A binder for this site on a Mortierellaceae peptidylprolyl isomerase faces a mixed chemical problem. Aromatic and aliphatic side chains lie among loops rich in glycine and alanine, with both acidic and basic residues nearby. Covering the nonpolar surface therefore also means accommodating charges and backbone groups that would otherwise bond to water.

All structures and binding outcomes here were predicted, and none was measured.

Target sequence: MRYAIAAIAVFLLASHISAEKAPPTKLQIGIKARNPDPNCVKSKDGDLLSMDYTGTLWSNGKQFDTSIGRGPFTFNLGEGSVIQGWDQGLRGMCVGEKRKLIIPSDLAYGDRAAGAHIPANSALVFEVELLELNGVGKDGKKSDEESDKSSEDTKDEL

Starting binder, a 65-residue minibinder: MSEEMFESLSEEDQKKLERLLEGKDFNLTPEQKRFLKDFKKQYISDPNYFGGFLYGLRKLLKEIP

Modelled complex:
Amino acid sequence: MRYAIAAIAVFLLASHISAEKAPPTKLQIGIKARNPDPNCVKSKDGDLLSMDYTGTLWSNGKQFDTSIGRGPFTFNLGEGSVIQGWDQGLRGMCVGEKRKLIIPSDLAYGDRAAGAHIPANSALVFEVELLELNGVGKDGKKSDEESDKSSEDTKDEL
Amino acid sequence: MSEEMFESLSEEDQKKLERLLEGKDFNLTPEQKRFLKDFKKQYISDPNYFGGFLYGLRKLLKEIP
Repeated sequence: MRYAIAAIAVFLLASHISAEKAPPTKLQIGIKARNPDPNCVKSKDGDLLSMDYTGTLWSNGKQFDTSIGRGPFTFNLGEGSVIQGWDQGLRGMCVGEKRKLIIPSDLAYGDRAAGAHIPANSALVFEVELLELNGVGKDGKKSDEESDKSSEDTKDEL
Repeated sequence: MSEEMFESLSEEDQKKLERLLEGKDFNLTPEQKRFLKDFKKQYISDPNYFGGFLYGLRKLLKEIP
């Protein structure tokens, strides 16, 4: 069976097939940026998260999805709404934190393809940022009162 | 796009999803109702986020007749 590619690759590779990485077998979580407040509120199961993300295939780095340019993706954590690697990998996150998730296929879509761009048995890589936690963003001050203070001639009277 | 992700569902699951969105013929658990409410809200505002819910949709559609 064999060949066109095999012919070229074979002899180079006898020395460096070891560079071919085995797929990940467990979730790996890298913190890429932190919230500087050590007392920041951390995500937990049941919380409503608003996320930016970019997803790529682990095997070849090809992007299959992104929220960039469309607006944040919002879901409840820990409820099976999203792949298990997200439900597991997004706990304990503060707003503004960025993570890289390397997700084995059994914590992603398993042995079934997902859409046109994620083959069966794909490990996935996500770069993510938590933008809001239960409606509260990075500033913590999305309260309506704030906009009120400088405009006092509010009166409409007459 | 949401059409490609919708088409990744089996034909049976596509029909179940359509019936589910119409509110027909299902006794959903509270967790299933919450998921469906959240999915509908996102889907109405941006159909391109169908793919983010694909895992949960497959789970739900497998659990209903």

In the starting model, the binder's third helix, fourth helix and the loop between them met the target. Each mutant was made from, and compared with, the best design up to that point, called the parent sequence.

## Mutant 1: N48W and R58D

Versus the parent sequence, the mutant with N48W and R58D was predicted to be the weaker binder. The binder's loop residue Asn48 had rested against target Arg70 and hydrogen-bonded to it through the backbone. In helix 4, Arg58 had bonded to the backbone of target Ala113 while lying against the like-charged Arg112. Aspartate might have complemented that charge, but the mutant could not be placed reliably, leaving neither swap individually accountable. Both were discarded.

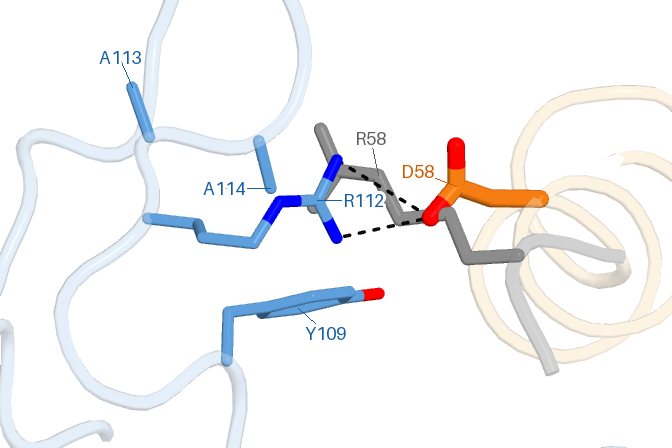
R58D near target Tyr109, Arg112, Ala113 and Ala114, with the old side chain gray, the new one orange and target residues blue. Here and below, any dashes link polar atoms that lie close in one sampled model; the text goes by what most predictions agree on, which may be fewer bonds.

## Mutant 2: R34E, G52N and Y55F

Adding R34E, G52N and Y55F was expected to weaken binding. The binder's Arg34, in helix 3, had formed a salt bridge with target Glu79, which a glutamate would probably repel. Asn52 added bulk where glycine had grazed target Phe73, Ser81 and Val82, and Phe55 removed the hydroxyl from a ring lying against target Val82 and Ile83. No dependable complex emerged to separate these effects, and the parent sequence stayed.

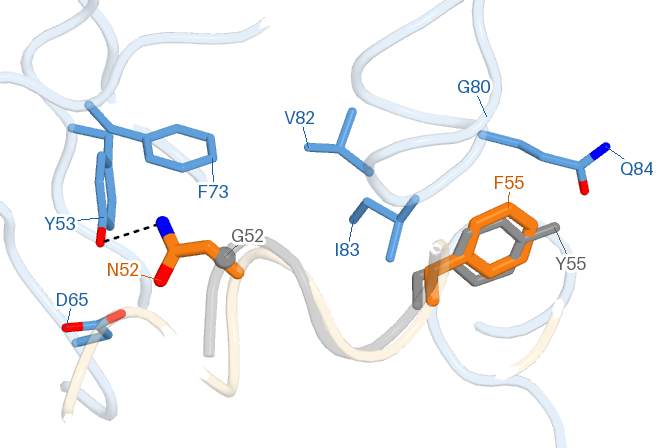
Y55F and G52N among target Tyr53, Asp65, Phe73, Val82 and Ile83.

## Mutant 3: Q42K

Q42K gave stronger predicted binding than the parent sequence. Like the glutamine before it, Lys42 in the binder's helix 3 hydrogen-bonded to the backbone of target Thr74, and the binder's Tyr49 now did so too. A flexible, charged donor may suit the exposed carbonyls along this strand. Lys42 was carried forward.

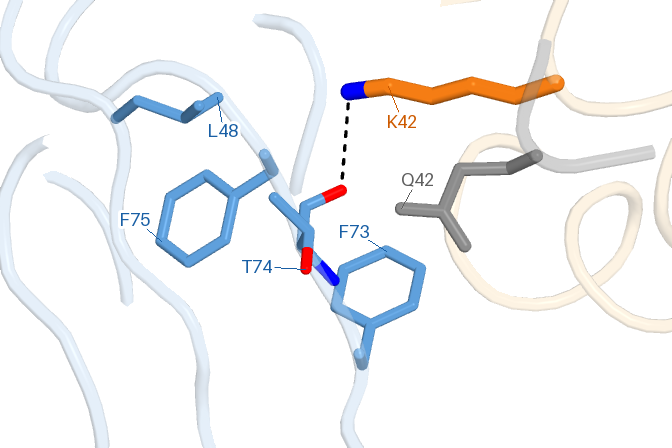
Q42K beside target Phe73, Thr74 and Phe75.

## Mutant 4: K42R, Y55E and R58K

The swaps K42R, Y55E and R58K greatly loosened the binder's computed hold on the target. Binder positions 42 and 58 kept their positive charge, but Glu55 put a carboxylate where an aromatic ring had covered target Val82 and Ile83. Stripping water from a charge against nonpolar side chains is costly, making this a plausible cause, though an unisolated one. The mutant's placement was uncertain, and it was dropped.

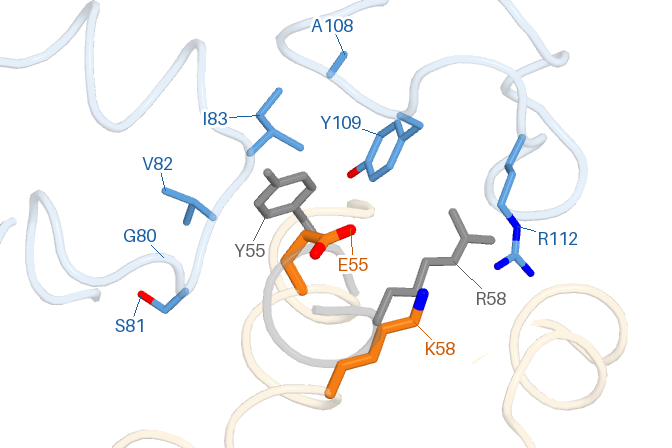
Y55E and R58K near target Val82, Ile83, Tyr109 and Arg112.

## Mutant 5: E31R

Under E31R, modelled binding was worse. The binder's Glu31, in helix 3, had no lasting contact, whereas arginine reached target Glu79, and the binder's Tyr55 gained contacts with target Gly80 and Tyr109. However, both hydrogen bonds to the target's Thr74 backbone disappeared, as did packing between binder Asn48 and target Arg70. An attractive charge pairing apparently did not offset the changes elsewhere, and the swap was set aside.

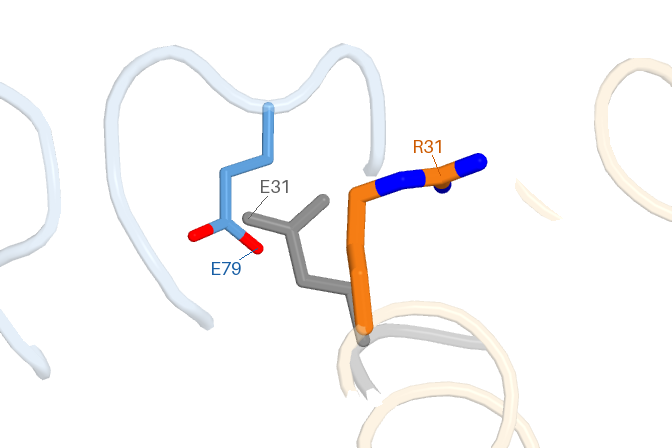
E31R near target Glu79, with the old binder laid onto the new pose.

## Mutant 6: E4K

With E4K, the binder was predicted to fall below the parent sequence. Glu4, in the binder's helix 1, had only skimmed the target loop from Gly115 to His117, and lysine settled against Ala116. The binder's Lys42 switched from the backbone of target Thr74 to that of Arg70, and its Asp46 formed a salt bridge with Arg70, while its Tyr49 left target Phe73. These mixed changes offered no clear explanation, and Glu4 stayed.

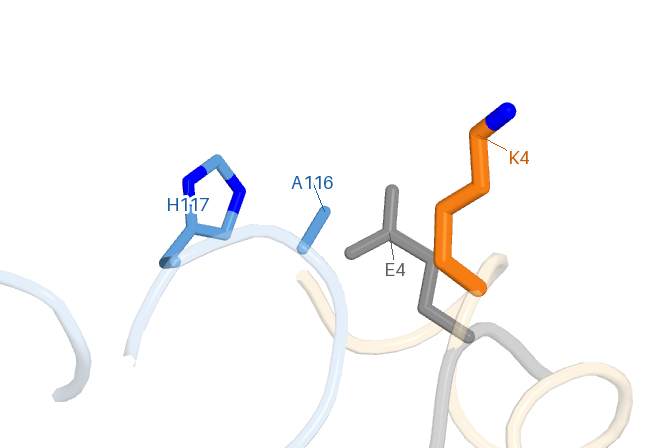
E4K beside target Ala116 and His117.

## Mutant 7: K42F

Against the parent sequence, the K42F mutant was predicted to be a much weaker binder. Phenylalanine lay against target Phe73 but could not replace lysine's hydrogen bond to the Thr74 backbone, and binder Asn48 lost its packing with target Arg70. Despite the neighbouring target ring, this position appeared to need a polar donor more than an aromatic partner. Lys42 was retained.

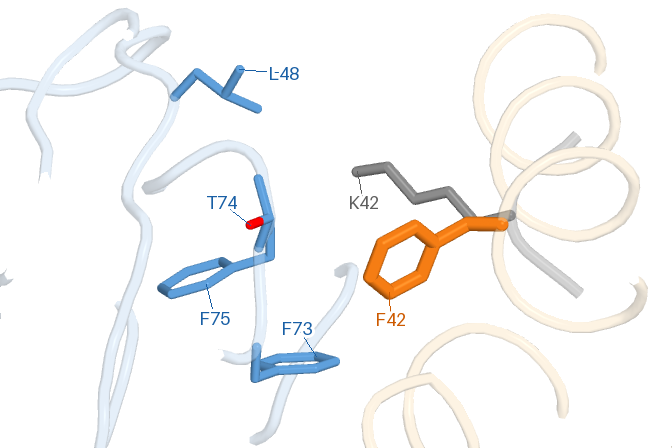
K42F beside target Leu48, Phe73, Thr74 and Phe75.

## Mutant 8: E31R, D38N and I44F

Introducing E31R, D38N and I44F was expected to tighten binding. None of the three original helix 3 residues had engaged the target consistently. Arg31 now met target Glu79 and Asn38 hydrogen-bonded to target Asn76, while Phe44 made no regular contact. The binder shifted, bringing its Arg34 against Asn76 and its Lys42 to the backbone of target Arg70 and Gly71, at the expense of both Thr74 bonds.

Because E31R alone had been unfavorable, the gain probably depended on one or both accompanying swaps. Asparagine's amide can donate hydrogen bonds as well as accept them, but its contribution was not isolated. All three swaps entered the parent sequence.

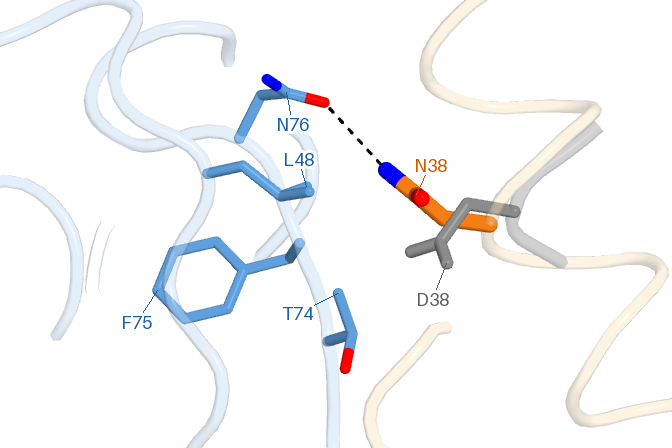
D38N near target Thr74, Phe75 and Asn76, with the old binder laid onto the new pose.

## Mutant 9: G51E, L54R and Y55L

G51E, L54R and Y55L together gave far weaker predicted binding than the parent sequence. The binder's Gly51 had bonded through its backbone to target Tyr109, its Leu54 had touched Tyr109 and Ala114, and its Tyr55 had spanned Val82, Ile83 and Tyr109. Two new charges and a lost ring probably suited this largely nonpolar patch poorly, although no trustworthy model showed how. The swaps were discarded.

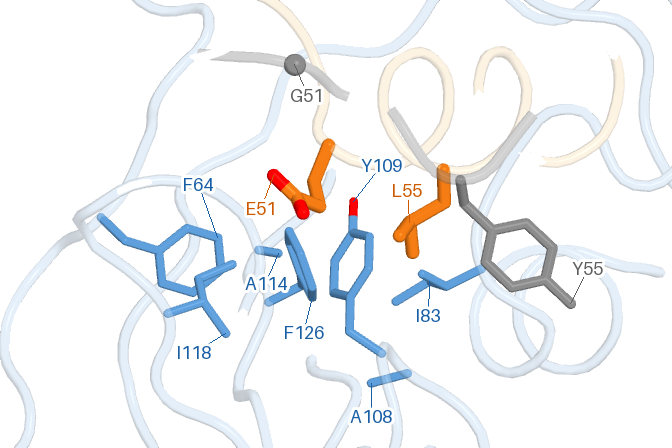
Y55L and G51E near target Phe64, Ile83, Tyr109 and Ala114, with the mutant laid onto the earlier design's pose.

## Mutant 10: R31F, Y55R and G56P

With the swaps R31F, Y55R and G56P, the binder's computed grip was much looser. Phe31 removed the positive charge beside target Glu79, and Arg55 introduced one against target Val82 and Ile83. The binder's Gly56 had made a backbone-to-backbone hydrogen bond with target Ser81, whereas proline lacks an amide hydrogen and can distort a helix. Any of these could have contributed. The binding geometry was unresolved, and none was kept.

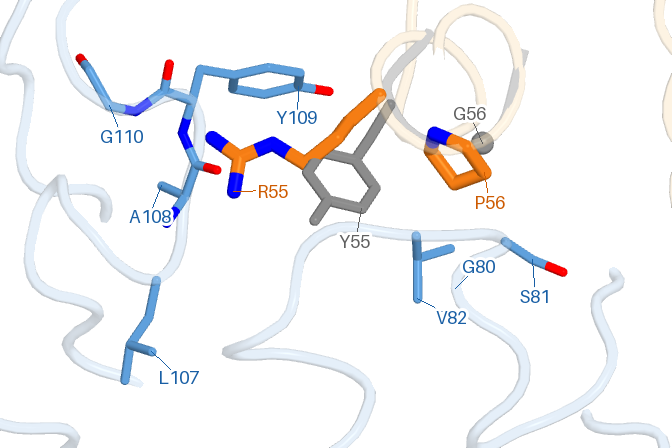
Y55R and G56P near target Gly80, Ser81, Val82 and Tyr109, with the mutant laid onto the earlier design's pose.

## Mutant 11: E4D and L54F

Under E4D and L54F, modelled binding was better. Where glutamate had only brushed the target, the shorter Asp4 nestled against Gly115 and Ala116 and hydrogen-bonded to the Ala116 backbone. Phe54 kept leucine's contact with target Ala114 but not with Tyr109. The binder's Met1 also reached target Phe64 and His117, and its Met5 reached Ala114. Closer engagement of the binder's N-terminal end may explain the gain, which could not be assigned to either swap. Both were carried forward.

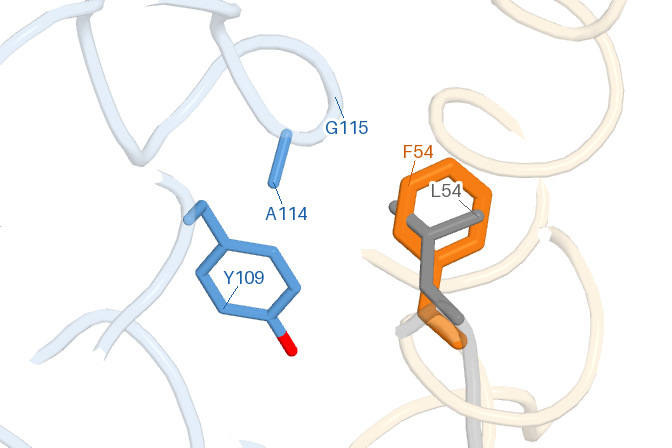
L54F beside target Tyr109, Ala114 and Gly115.

## Mutant 12: M5T

With M5T, the binder was predicted to rank below the parent sequence. Threonine in helix 1 lost methionine's contact with target Ala114, and the neighbouring Asp4 lost its packing against target Ala116. The binder's Tyr49 left target Phe73 and bonded to Asp65 and the Thr66 backbone. A short, polar side chain probably could not reach or cover the surface as methionine did, so Met5 stayed.

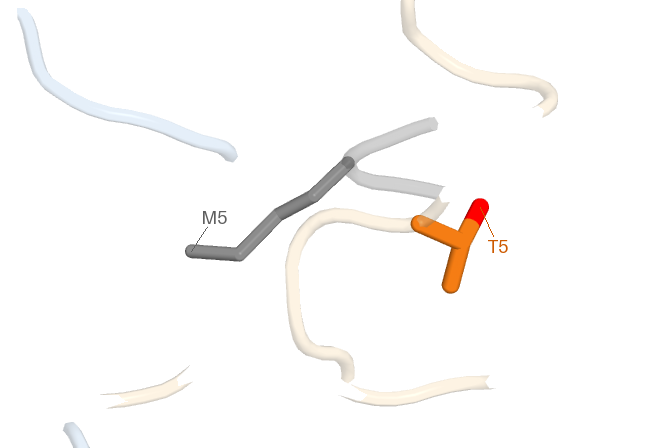
M5T, with the old binder laid onto the new pose and no target residue close enough to be drawn.

## Mutant 13: K41G

Versus the parent sequence, the K41G mutant was predicted to be about as good a binder. Removing this helix 3 side chain eliminated a salt bridge and packing with target Glu145, and binder Met1 lost contact with target Phe64. The ion pair apparently contributed little, as is common when water competes for both charges. The parent sequence was unchanged.

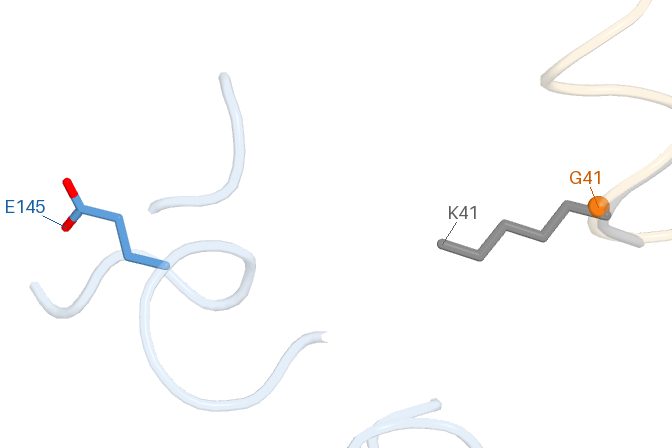
K41G near target Glu145.

## Mutant 14: K41R

Adding K41R was expected to make little difference to binding. Arginine preserved the charge but only grazed target Glu145, and binder Met1 again left target Phe64. Together with the glycine result, this suggested that neither contact was essential. Lys41 was retained.

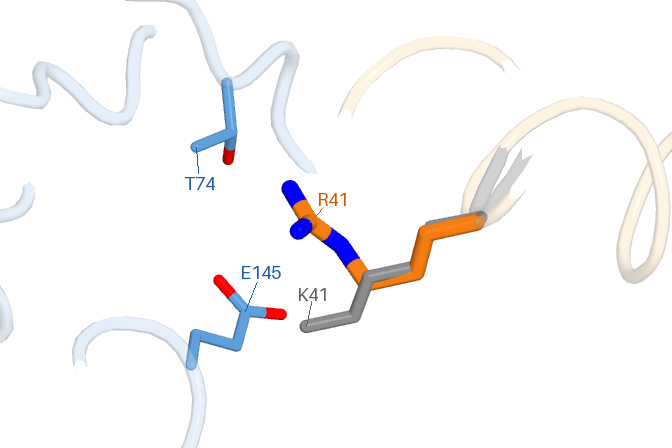
K41R near target Thr74 and Glu145.

## Mutant 15: D4Y, R34E and Y49K

D4Y, R34E and Y49K gave much weaker predicted binding than the parent sequence. Tyr4 put a large ring where aspartate had fitted against the target's Ala116 backbone, and Glu34 reversed the charge facing target Glu79. Lys49 replaced a loop tyrosine that had hydrogen-bonded to target Tyr53 and lain against Arg70 and Phe73. Three separate contact regions were altered, and without a credible complex their shares remained unknown. The mutant was dropped.

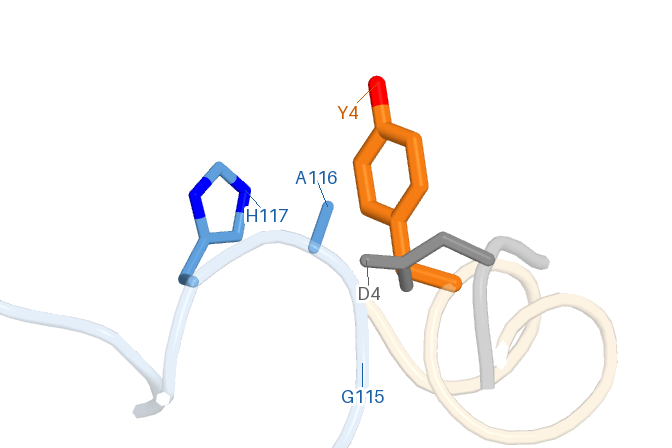
D4Y beside target Gly115, Ala116 and His117.

## Mutant 16: D46E

The D46E swap left the binder's computed hold neither clearly tighter nor looser. Glutamate at this loop position preserved the salt bridge to target Arg70 and added packing against it. The binder's Lys42 gained a bond to the backbone of target Pro72, while its Tyr49 lost contact with Phe73. Either acid seemed able to reach the flexible arginine, and Asp46 stayed.

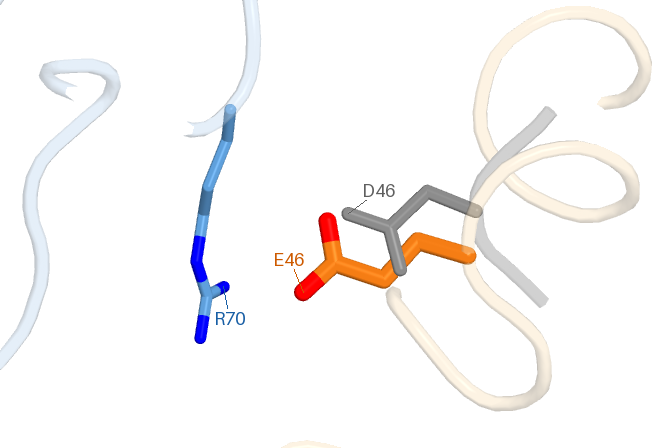
D46E beside target Arg70.

## Mutant 17: F44L

Under F44L, modelled binding was essentially unaffected. Neither side chain at this helix 3 position contacted the target consistently. The aromatic ring thus appeared unnecessary for the earlier gain of mutant 8, although the parent sequence kept it.

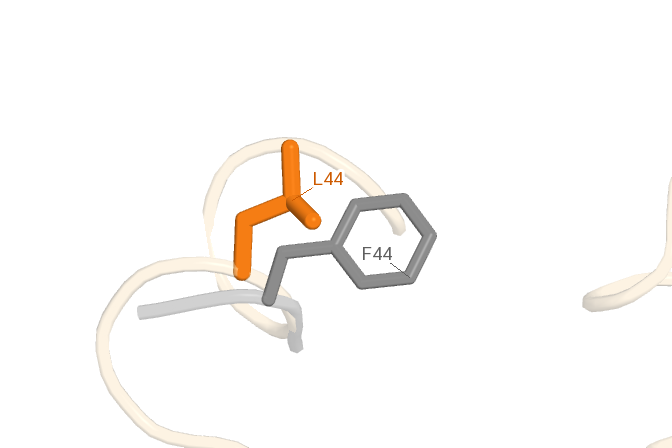
F44L, with no target residue close enough to be drawn.

## Mutant 18: R34N, G52D and F54I

With R34N, G52D and F54I, the binder was predicted to rank far below the parent sequence. Asn34 could not form a salt bridge with target Glu79, and Ile54 replaced the ring lying against target Ala114. Asp52 added bulk and charge where glycine had sat close to target Tyr53, Asp65, Phe73, Ser81 and Val82. Crowding or repulsion from Asp65 was plausible, but the mutant's position was too uncertain to tell. None of the swaps was kept.

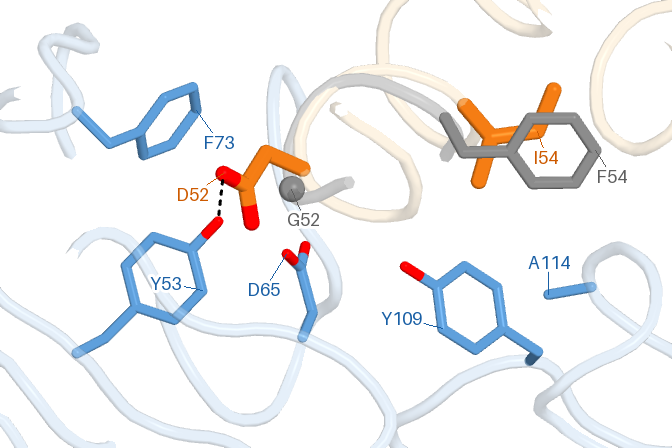
G52D and F54I among target Tyr53, Asp65, Phe73, Tyr109 and Ala114.

## Mutant 19: R31N, G51I and Y55I

Relative to the parent sequence, the mutant with R31N, G51I and Y55I was predicted to be a far weaker binder. Asn31 shortened and neutralized the side chain facing target Glu79. Ile51 added a branched group where glycine had lightly touched target Tyr53, Asp65 and Tyr109. Ile55 remained nonpolar but lacked the flat ring that had covered target Val82, Ile83 and Tyr109. Shape may therefore have mattered as well as polarity, though no reliable complex was obtained. The swaps were discarded.

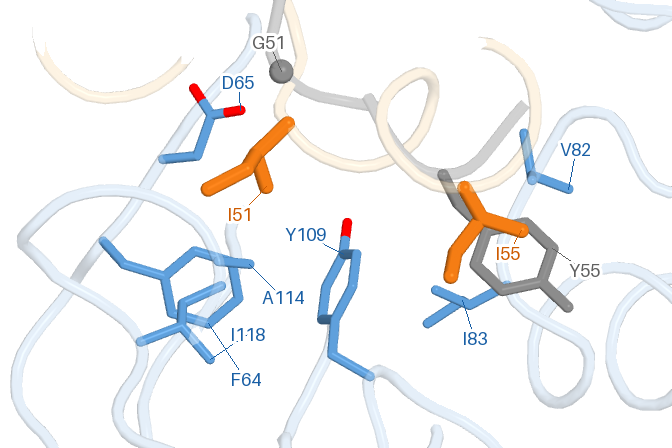
Y55I and G51I among target Asp65, Val82, Ile83 and Tyr109, with the mutant laid onto the earlier design's pose.

## The resulting design

The best design was mutant 11, which differed from the start by E4D, E31R, D38N, Q42K, I44F and L54F. It was predicted to bind far better than the starting binder, and its interface was modelled with confidence.

Final sequence: MSEDMFESLSEEDQKKLERLLEGKDFNLTPRQKRFLKNFKKKYFSDPNYFGGFFYGLRKLLKEIP

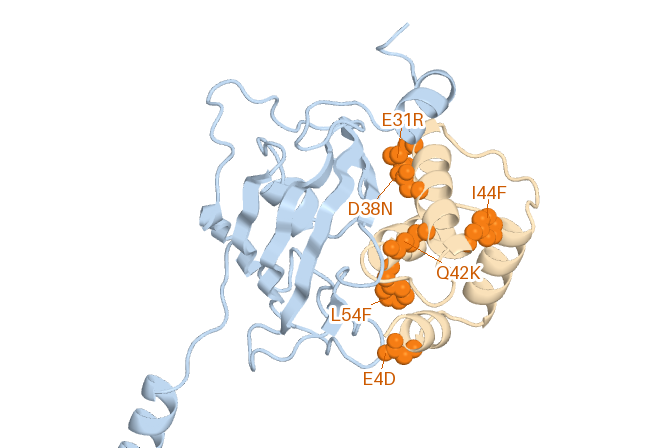
The final complex, with the target pale blue, the binder pale orange and the side chains that differ from the start as orange spheres.

## What the predictions favored

The predictions favored an aromatic core around a glycine-rich stretch. The binder's Tyr49 and Phe53 lay against target Phe73, its Phe54 against Ala114, and its Tyr55 against Val82, Ile83 and Tyr109. Binder Gly51 and Gly52 allowed close approach, and Gly56 bonded to the backbone of target Ser81. Every mutant altering Tyr55 or these glycines had weaker predicted binding, although each carried several swaps.

Around that core, the models favored polar groups matched to the target. The clearest single-swap evidence was for a donor at binder position 42 facing the target backbone, with lysine preferred to glutamine and strongly preferred to phenylalanine. Arg34 paired with target Glu79, Asn38 with Asn76, and either acid at position 46 with Arg70, while Arg31 appeared in an improved design only alongside other swaps. In helix 1, the best design placed a short polar Asp4 and a long nonpolar Met5 against the target loop from Ala114 to Ala116. Binder positions 41 and 44 tolerated the swaps tried.

The predictions argued against lysine at binder position 4, threonine at 5 and phenylalanine at 42. Less directly, they discouraged an acid at 34, charges at 54 or 55, loss of Tyr55, and any replacement of the glycines at 51, 52 and 56.